# A nanobody interface on the helix and strand of Francisella HypA

## The starting design

The starting design was a 112-residue nanobody (VHH) that lay, mainly through CDR2, against a helix and a neighbouring strand of the Francisella hydrogenase maturation factor HypA. Every structure and every effect on binding reported here came from computation rather than experiment. Residues are numbered sequentially along each chain, not by an antibody scheme.

Target sequence: MHEFSLCQSVISIAKKAAENNSKKVSKIVVKIGNLAGVDIESFEFWFPVAAKDSVLEQAKLEIIHEQAIAKCKACEHEFELTRLYEQCPNCGSFEKDILKGKDMLVESIVFN

Starting nanobody: EVQLVESGGGLVQAGGSLRLSCVASGISISNDALAWYRQPPGNERDWVATILGIIKLRADSVKGRFTVSRDNAKNTLYLQMNSLEPEDTATYYCWDEDNDIWGQGTLVTVSS

A model of the two together, with the target as the first chain:
Amino acid sequence: MHEFSLCQSVISIAKKAAENNSKKVSKIVVKIGNLAGVDIESFEFWFPVAAKDSVLEQAKLEIIHEQAIAKCKACEHEFELTRLYEQCPNCGSFEKDILKGKDMLVESIVFN
Amino acid sequence: EVQLVESGGGLVQAGGSLRLSCVASGISISNDALAWYRQPPGNERDWVATILGIIKLRADSVKGRFTVSRDNAKNTLYLQMNSLEPEDTATYYCWDEDNDIWGQGTLVTVSS
Repeated sequence: MHEFSLCQSVISIAKKAAENNSKKVSKIVVKIGNLAGVDIESFEFWFPVAAKDSVLEQAKLEIIHEQAIAKCKACEHEFELTRLYEQCPNCGSFEKDILKGKDMLVESIVFN
Repeated sequence: EVQLVESGGGLVQAGGSLRLSCVASGISISNDALAWYRQPPGNERDWVATILGIIKLRADSVKGRFTVSRDNAKNTLYLQMNSLEPEDTATYYCWDEDNDIWGQGTLVTVSS
């Protein structure tokens, strides 16, 4: 299950960040780009299962949605990107740099 | 021979930027958990950032200033360091967690 593996990876990484803290995590904030390839509903479903018996077991999961932004290579227009293959709305070019929205970032970890 | 080689360190004024590179040879790092650590003079090695697939995490001390990234075609891990402060002065190491391989380090000195 792809999203379950993502949950396990997030928890593994969060444990490293919490290494010097003996307290349980009360909240974890994850920023997920709309082009990150993550099914949010599935991620939310699997997160408590993956967090069981860990410092994150009682953690509230908060998800921040991040809108992908591209910069056109031809005309340098910045635009919202919903699908990877969209054209620049200003000039019609398919060549672009994706500035944000392709990643999943652990934004913060809050302890009790 | 399997090795990681850091580069891009140097002397920079406070407020400046540097980009560190970590080039892997003898192995592919594309599927590995990769991290940056730093060792300030006279202190222990501190975790800075980790990347695993689409997942990124940074230490609170560098949040908003440092960005970890990877170029799989070049088999290279990067650390973009912005808004550098004197307390960022350290030898920076890359680490491939899956293979337990460290680079030799690259010295960053931030002057006030």

The binder's I54 and K56 formed backbone hydrogen bonds with the target strand, both to M104 and K56 also to V106. Its I54 packed against target L6, A36 and M104, its I55 against L6, S9, V10, I13 and M104, and its L57 against I13 and V106. Salt bridges joined binder K56 to target D103 and binder E97, in CDR3, to target K16. Around this centre, the binder's W47, L52 and K63 rested on the target's A17, I13 and E107, respectively.

Each step applied one or more swaps to the running best, which was replaced only when the variant improved on it.

## CDR2 along the target strand

Engineered into the starting design, the K56N mutation loosened predicted binding. The lysine had packed against target D103 and paired with its negative charge, whereas asparagine is shorter and neutral. The variant could not be placed on the target with confidence, so loss of the salt bridge was a plausible but unconfirmed cause. K56 was retained.

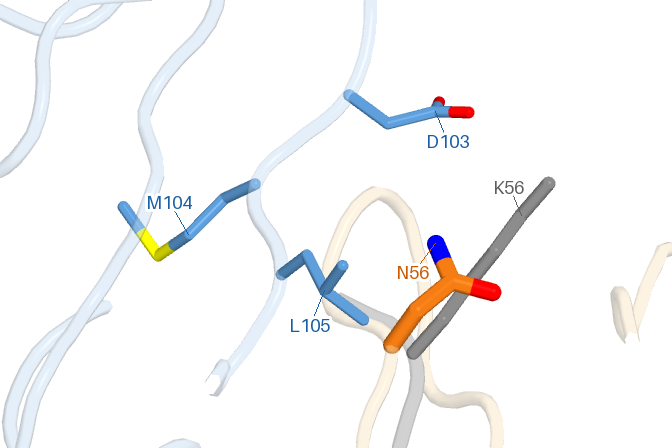
K56N near target D103, M104 and L105, with the old side chain in gray, the new one in orange and the target's residues in blue. In every panel, a dashed line is a polar contact in that particular model; the discussion ignores those that don't recur across predictions.

Binding was next evaluated for L57W, which was predicted to help. Tryptophan kept the leucine's contacts with target I13 and V106 and also reached A17 and I109. Elsewhere, binder W47 left target A17, L52 left I13 and I54 left A36. Fuller coverage of the nonpolar surface between helix and strand apparently outweighed these losses, and W57 entered the running best.

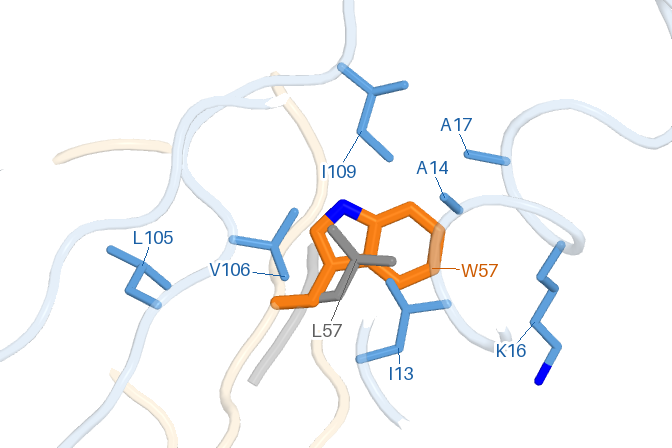
L57W among target I13, A17, V106 and I109.

Within the binder, the paired changes K56R and R58Y increased its computed affinity for the target. Arginine at 56 reproduced the lysine's salt bridge to target D103 and its backbone bonds. At 58, arginine had only grazed target L105, whereas tyrosine packed against it, as suits a ring beside a nonpolar side chain. Binder I55 also gained packing on target V10, while K63 lost a salt bridge to E107. This step alone could not divide the credit, and both swaps were carried forward.

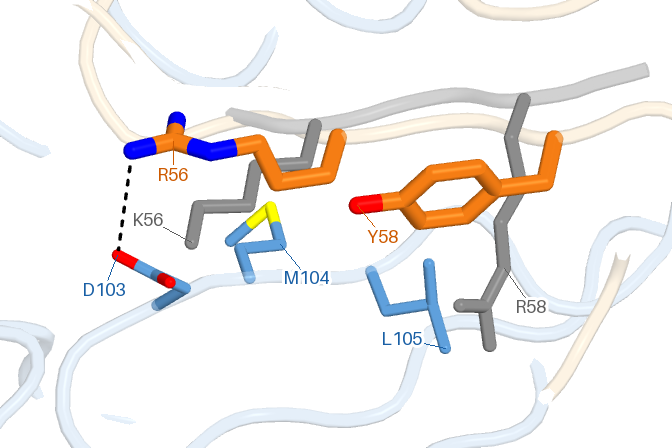
K56R and R58Y beside target D103, M104 and L105.

The predicted effect of R56I with E97Q was strongly negative. Isoleucine kept the backbone bonds and packed on target D103 and L105, but could form no salt bridge. Glutamine at 97 likewise gave up the charge pairing with target K16 and was left with only a glancing contact. Binder I54 regained target A36, yet the loss of charge complementarity at either or both sites probably mattered more. Neither swap was kept.

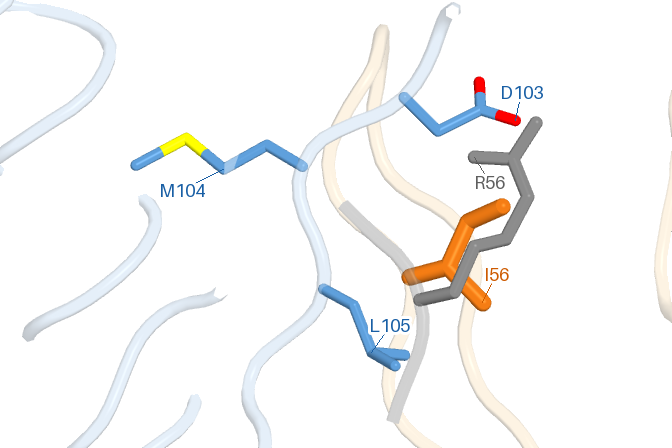
R56I beside target D103, M104 and L105.

Returning to lysine through R56K preserved modelled binding. The packing, salt bridge and backbone bonds all remained, suggesting that target D103 was served equally by either long, positive side chain. It also pointed to R58Y as the source of the earlier paired gain. The running best kept R56.

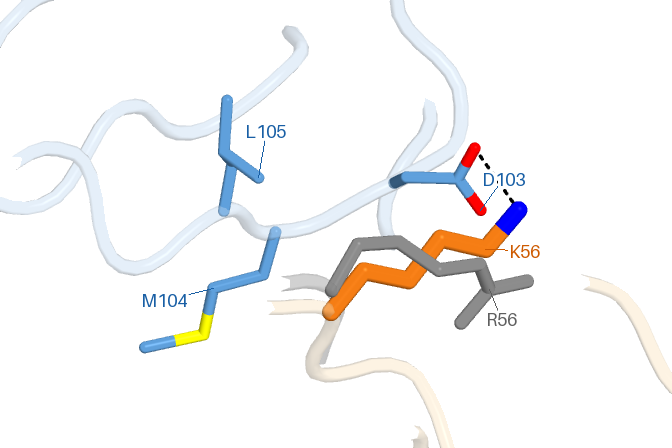
R56K next to target D103, M104 and L105.

## CDR2 between helix and strand

Binding was evaluated for I54E, which hurt it badly in the prediction. Isoleucine had lain against target L6 and M104, and no reliable bound arrangement emerged for the glutamate variant. A carboxylate would be costly to bury among these nonpolar residues and might also be repelled by the nearby target D103. I54 stayed.

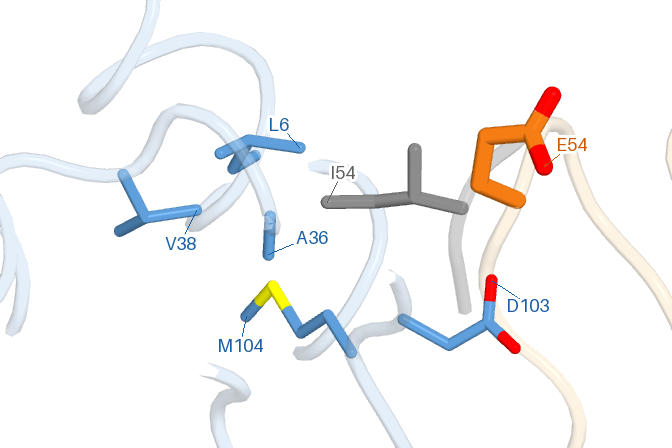
I54E among target L6, A36, V38, D103 and M104.

Together, I55Y, R56V and W57L sharply decreased the binder's predicted affinity. The model gave no dependable placement, so the new contacts were unknown. Tyrosine may have been too bulky for the site that I55 filled between the target helix and M104, valine could not pair with target D103, and leucine had previously covered less surface than tryptophan. Blame could not be assigned among the three, and all were discarded.

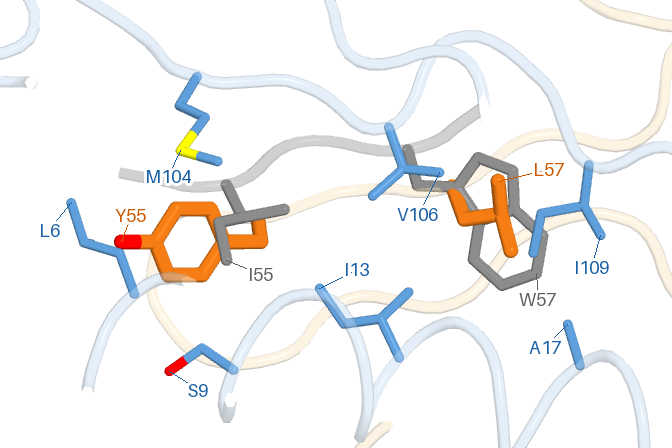
I55Y and W57L with target L6, S9, I13, A17, M104, V106 and I109.

The computed effect of W57M was strongly positive. Methionine touched the same target residues as tryptophan, namely I13, A17, V106 and I109, and binder T50 gained a contact with I13. The identity of its partners therefore did not explain so large a gain. Possibly the slender, flexible chain reached further than leucine while fitting more easily than a rigid double ring. M57 joined the running best.

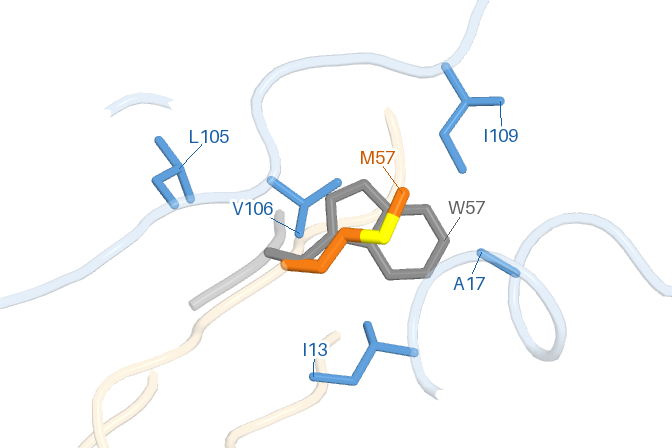
W57M against target I13, A17, V106 and I109.

## CDR2 and the surrounding loops

Introduced into CDR3, the N99Y mutation left predicted binding essentially unchanged. Neither asparagine nor tyrosine made a lasting contact with the target, so the added ring had no evident partner. The swap was not adopted at this step.

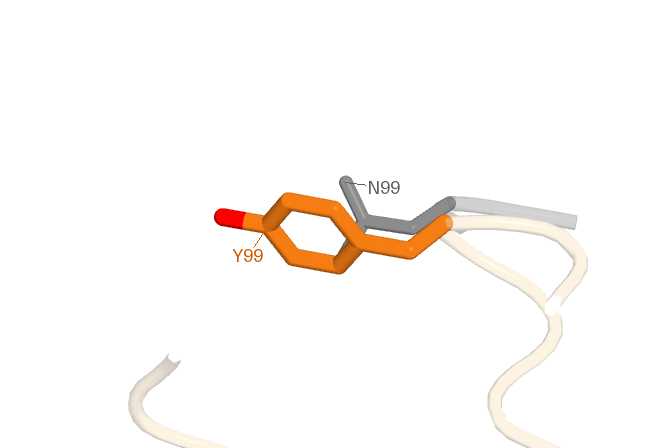
N99Y, with no target residue close enough to be drawn.

Binding was then modelled for I54N, which hurt it severely. Asparagine preserved the backbone hydrogen bond to target M104 but lost the isoleucine's packing on L6, D103 and M104. Taken with the glutamate result, this suggested that the backbone bond was insufficient and that the site needed a nonpolar side chain. I54 was again retained.

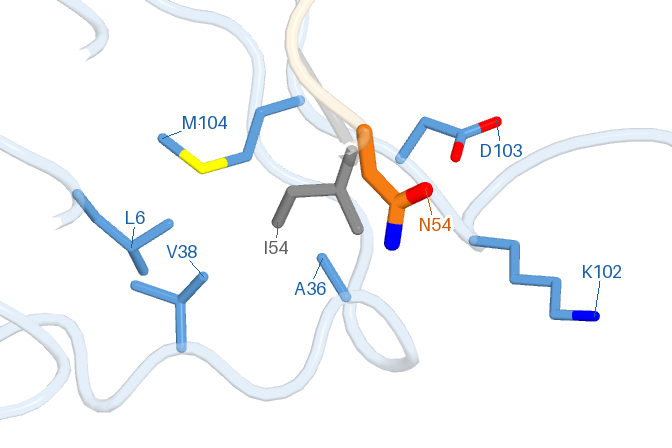
I54N near target L6, A36, D103 and M104.

The combined changes I54G, R56I and M57F greatly decreased the binder's expected affinity, and no trustworthy complex was obtained. Glycine removed the side chain that had packed on target L6 and M104, isoleucine removed the charge facing D103, and phenylalanine put a rigid ring in place of methionine. Any of these could have contributed, and none was carried forward.

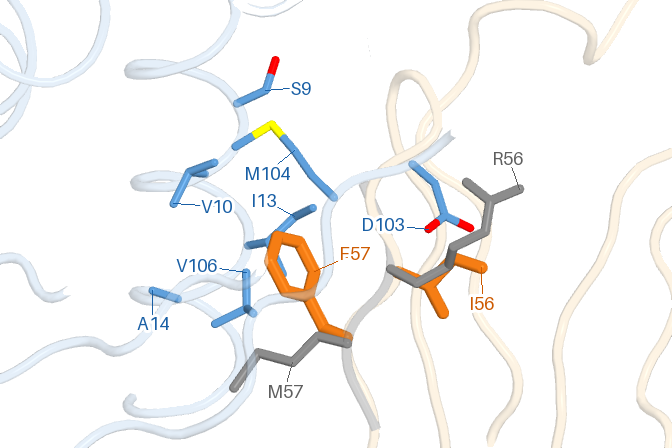
M57F and R56I, with the variant laid onto the earlier design's pose, near target V10, I13, D103, M104 and V106.

The effect of R56K, M57E and Y58Q on predicted binding was markedly negative. Lysine kept the salt bridge to target D103, and glutamine still touched L105. Glutamate at 57 retained target I13 and V106 but lost A17 and I109, while binder T50 also came away from I13. Since R56K had been neutral alone, the cost probably lay in the charge placed on a nonpolar patch, the loss of the tyrosine ring, or both. The running best stood.

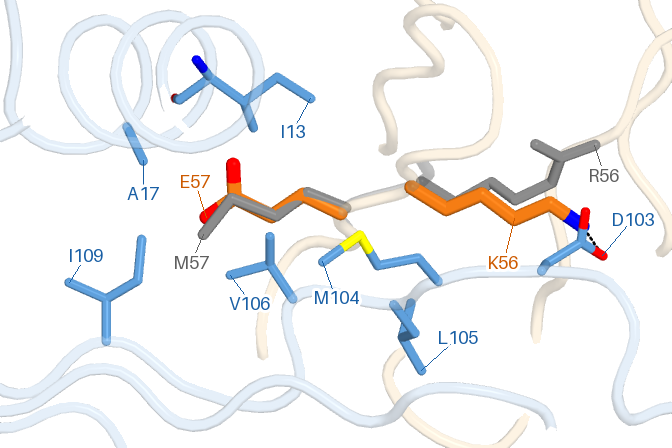
M57E and R56K with target I13, A17, D103, V106 and I109.

Engineered in together, A33T, L52H and N99Y tightened modelled binding. Leucine at 52 had packed on target S9 and I13, whereas histidine formed a hydrogen bond to S9, offering a polar partner to the serine. Position 33, in CDR1, and position 99 had no persistent target contact before or after. With N99Y neutral alone, L52H was the likeliest contributor, although an indirect effect of A33T could not be excluded. All three swaps passed into the running best.

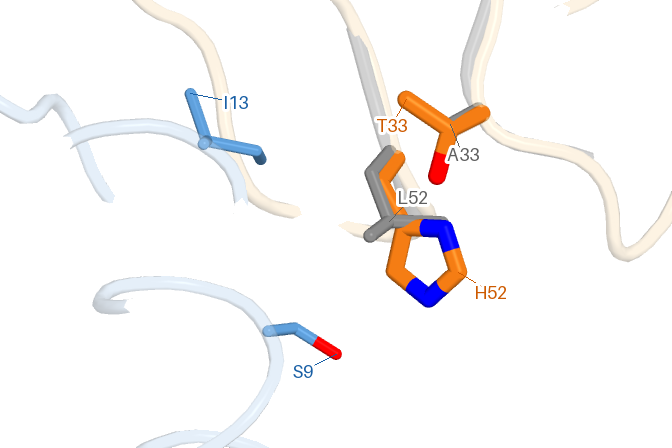
L52H and A33T, shown with target S9 and I13.

## The helix face and the strand edge

Binding was evaluated for T50W, which was computed to hurt it. Tryptophan kept the threonine's contact with target I13 and extended to K16. Around that lysine, binder W95 lost its packing, while E97 gained packing and a salt bridge. The large ring may have crowded its neighbours, though the contacts gave no clear explanation. T50 was kept.

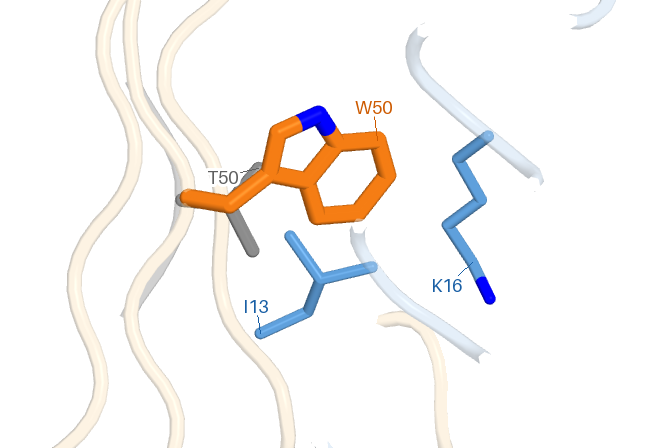
T50W beside target I13 and K16.

In combination, T50S, R56N and M57K lowered predicted affinity steeply, leaving the binder without a well-defined position on the target. Serine lacked the methyl group of the threonine that had touched target I13, asparagine repeated an unfavourable substitution opposite D103, and lysine brought a charge to the nonpolar patch around V106 and I109. Their separate effects were unresolved, and all were dropped.

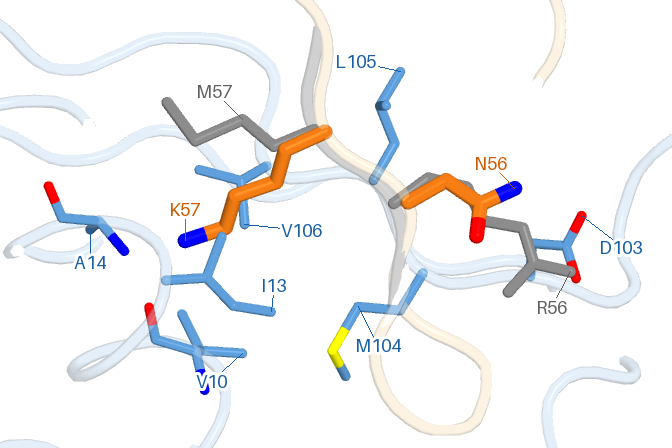
R56N and M57K, with the variant laid onto the earlier design's pose, near target I13, D103, M104 and V106.

The modelled effect of Y58W was strongly negative. Both rings packed on target L105, so the contacts did not account for the decline. Tryptophan may have been too wide or wrongly shaped for this position, and aromatic character alone was evidently not enough. Y58 remained.

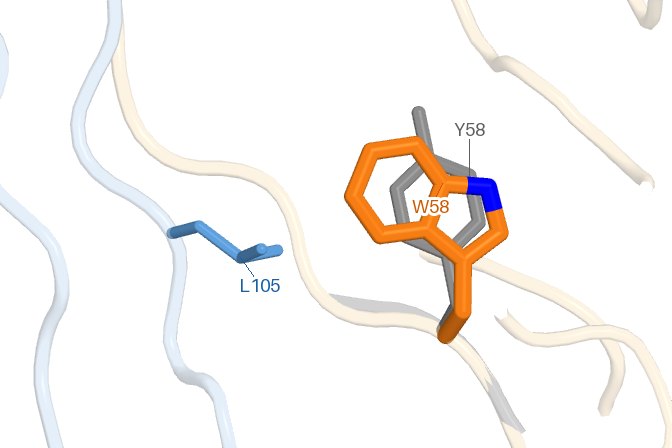
Y58W against target L105.

Placed in the running best, the I55L mutation loosened predicted binding. Leucine still met target S9, V10, I13 and M104, but no longer L6. Because the two residues are isomers, the difference was probably one of shape, with isoleucine's branch near the backbone fitting the site more closely. I55 was preserved.

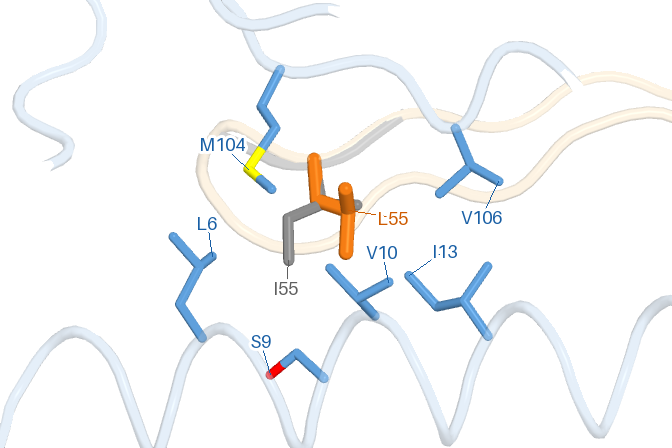
I55L among target L6, S9, V10, I13 and M104.

Binding was evaluated for H52Q with R56W, a pair predicted to hurt it greatly. Glutamine maintained the hydrogen bond to target S9. Tryptophan kept the backbone bonds and both packed on and hydrogen-bonded to target D103, but the salt bridge was gone. At target K16, binder E97 gained packing and a salt bridge as W95 lost contact. The missing charge at 56 was the likelier cause, consistent with every other uncharged replacement there, although H52Q was never tested alone. Neither swap was adopted.

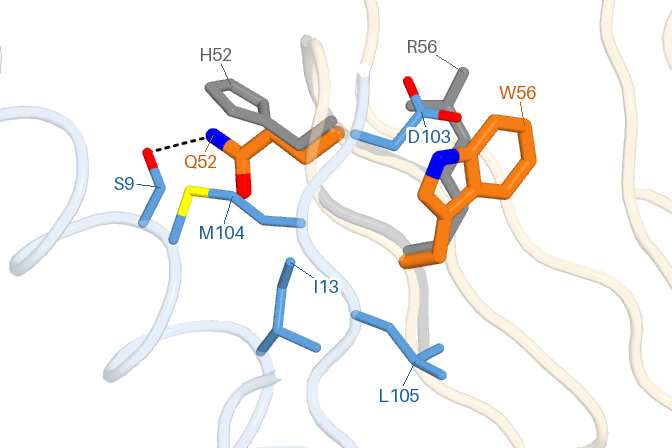
R56W and H52Q with target S9, I13, D103, M104 and L105.

## The resulting complex

The best design overall carried A33T, L52H, K56R, L57M, R58Y and N99Y relative to the start. It was predicted to bind far better than the starting nanobody, and its interface was modelled with confidence.

Final nanobody: EVQLVESGGGLVQAGGSLRLSCVASGISISNDTLAWYRQPPGNERDWVATIHGIIRMYADSVKGRFTVSRDNAKNTLYLQMNSLEPEDTATYYCWDEDYDIWGQGTLVTVSS

CDR2 still formed the centre of the interface. At the margins, binder W47 packed on target A17 and W95 on K16, while K63 hydrogen-bonded to the backbone of target E107.

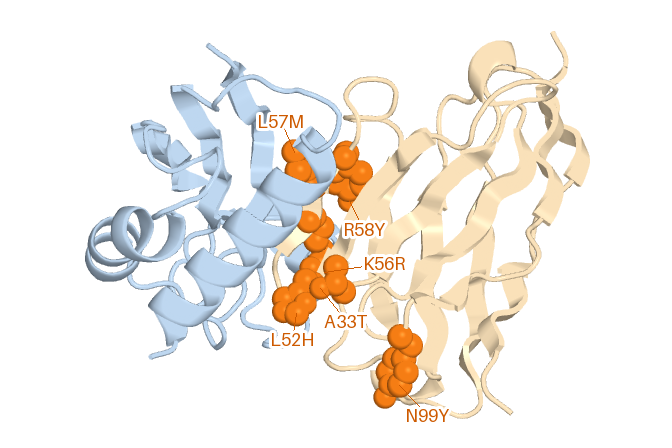
The whole final complex, with the target in pale blue, the binder in pale orange and the side chains that differ from the start as orange spheres.

## What HypA asks of a binder

The predictions favoured a binder whose positions 54 to 58 lay along the target strand, with backbone hydrogen bonds from 54 and 56 and closely matched side chains. Isoleucine was preferred at 54, against target L6, A36 and M104, and at 55, between the helix and M104. Position 56 called for a long, positive side chain, arginine or lysine, opposite target D103. At 57, methionine suited the patch of target I13, A17, V106 and I109 better than tryptophan, which in turn surpassed leucine. Tyrosine was the favoured partner for target L105 at 58. Less certainly, histidine at 52 suited target S9, while threonine sufficed at 50 beside I13.

The predictions argued against polar or charged residues at 54, against even the small change to leucine at 55, and against tryptophan at 50 or 58. Every variant that removed the positive charge at 56 or placed a charge at 57 also fared worse, although most of these carried other swaps. Overall, the modelled interface rewarded well-fitted nonpolar side chains and a charge partner for target D103 more reliably than added bulk.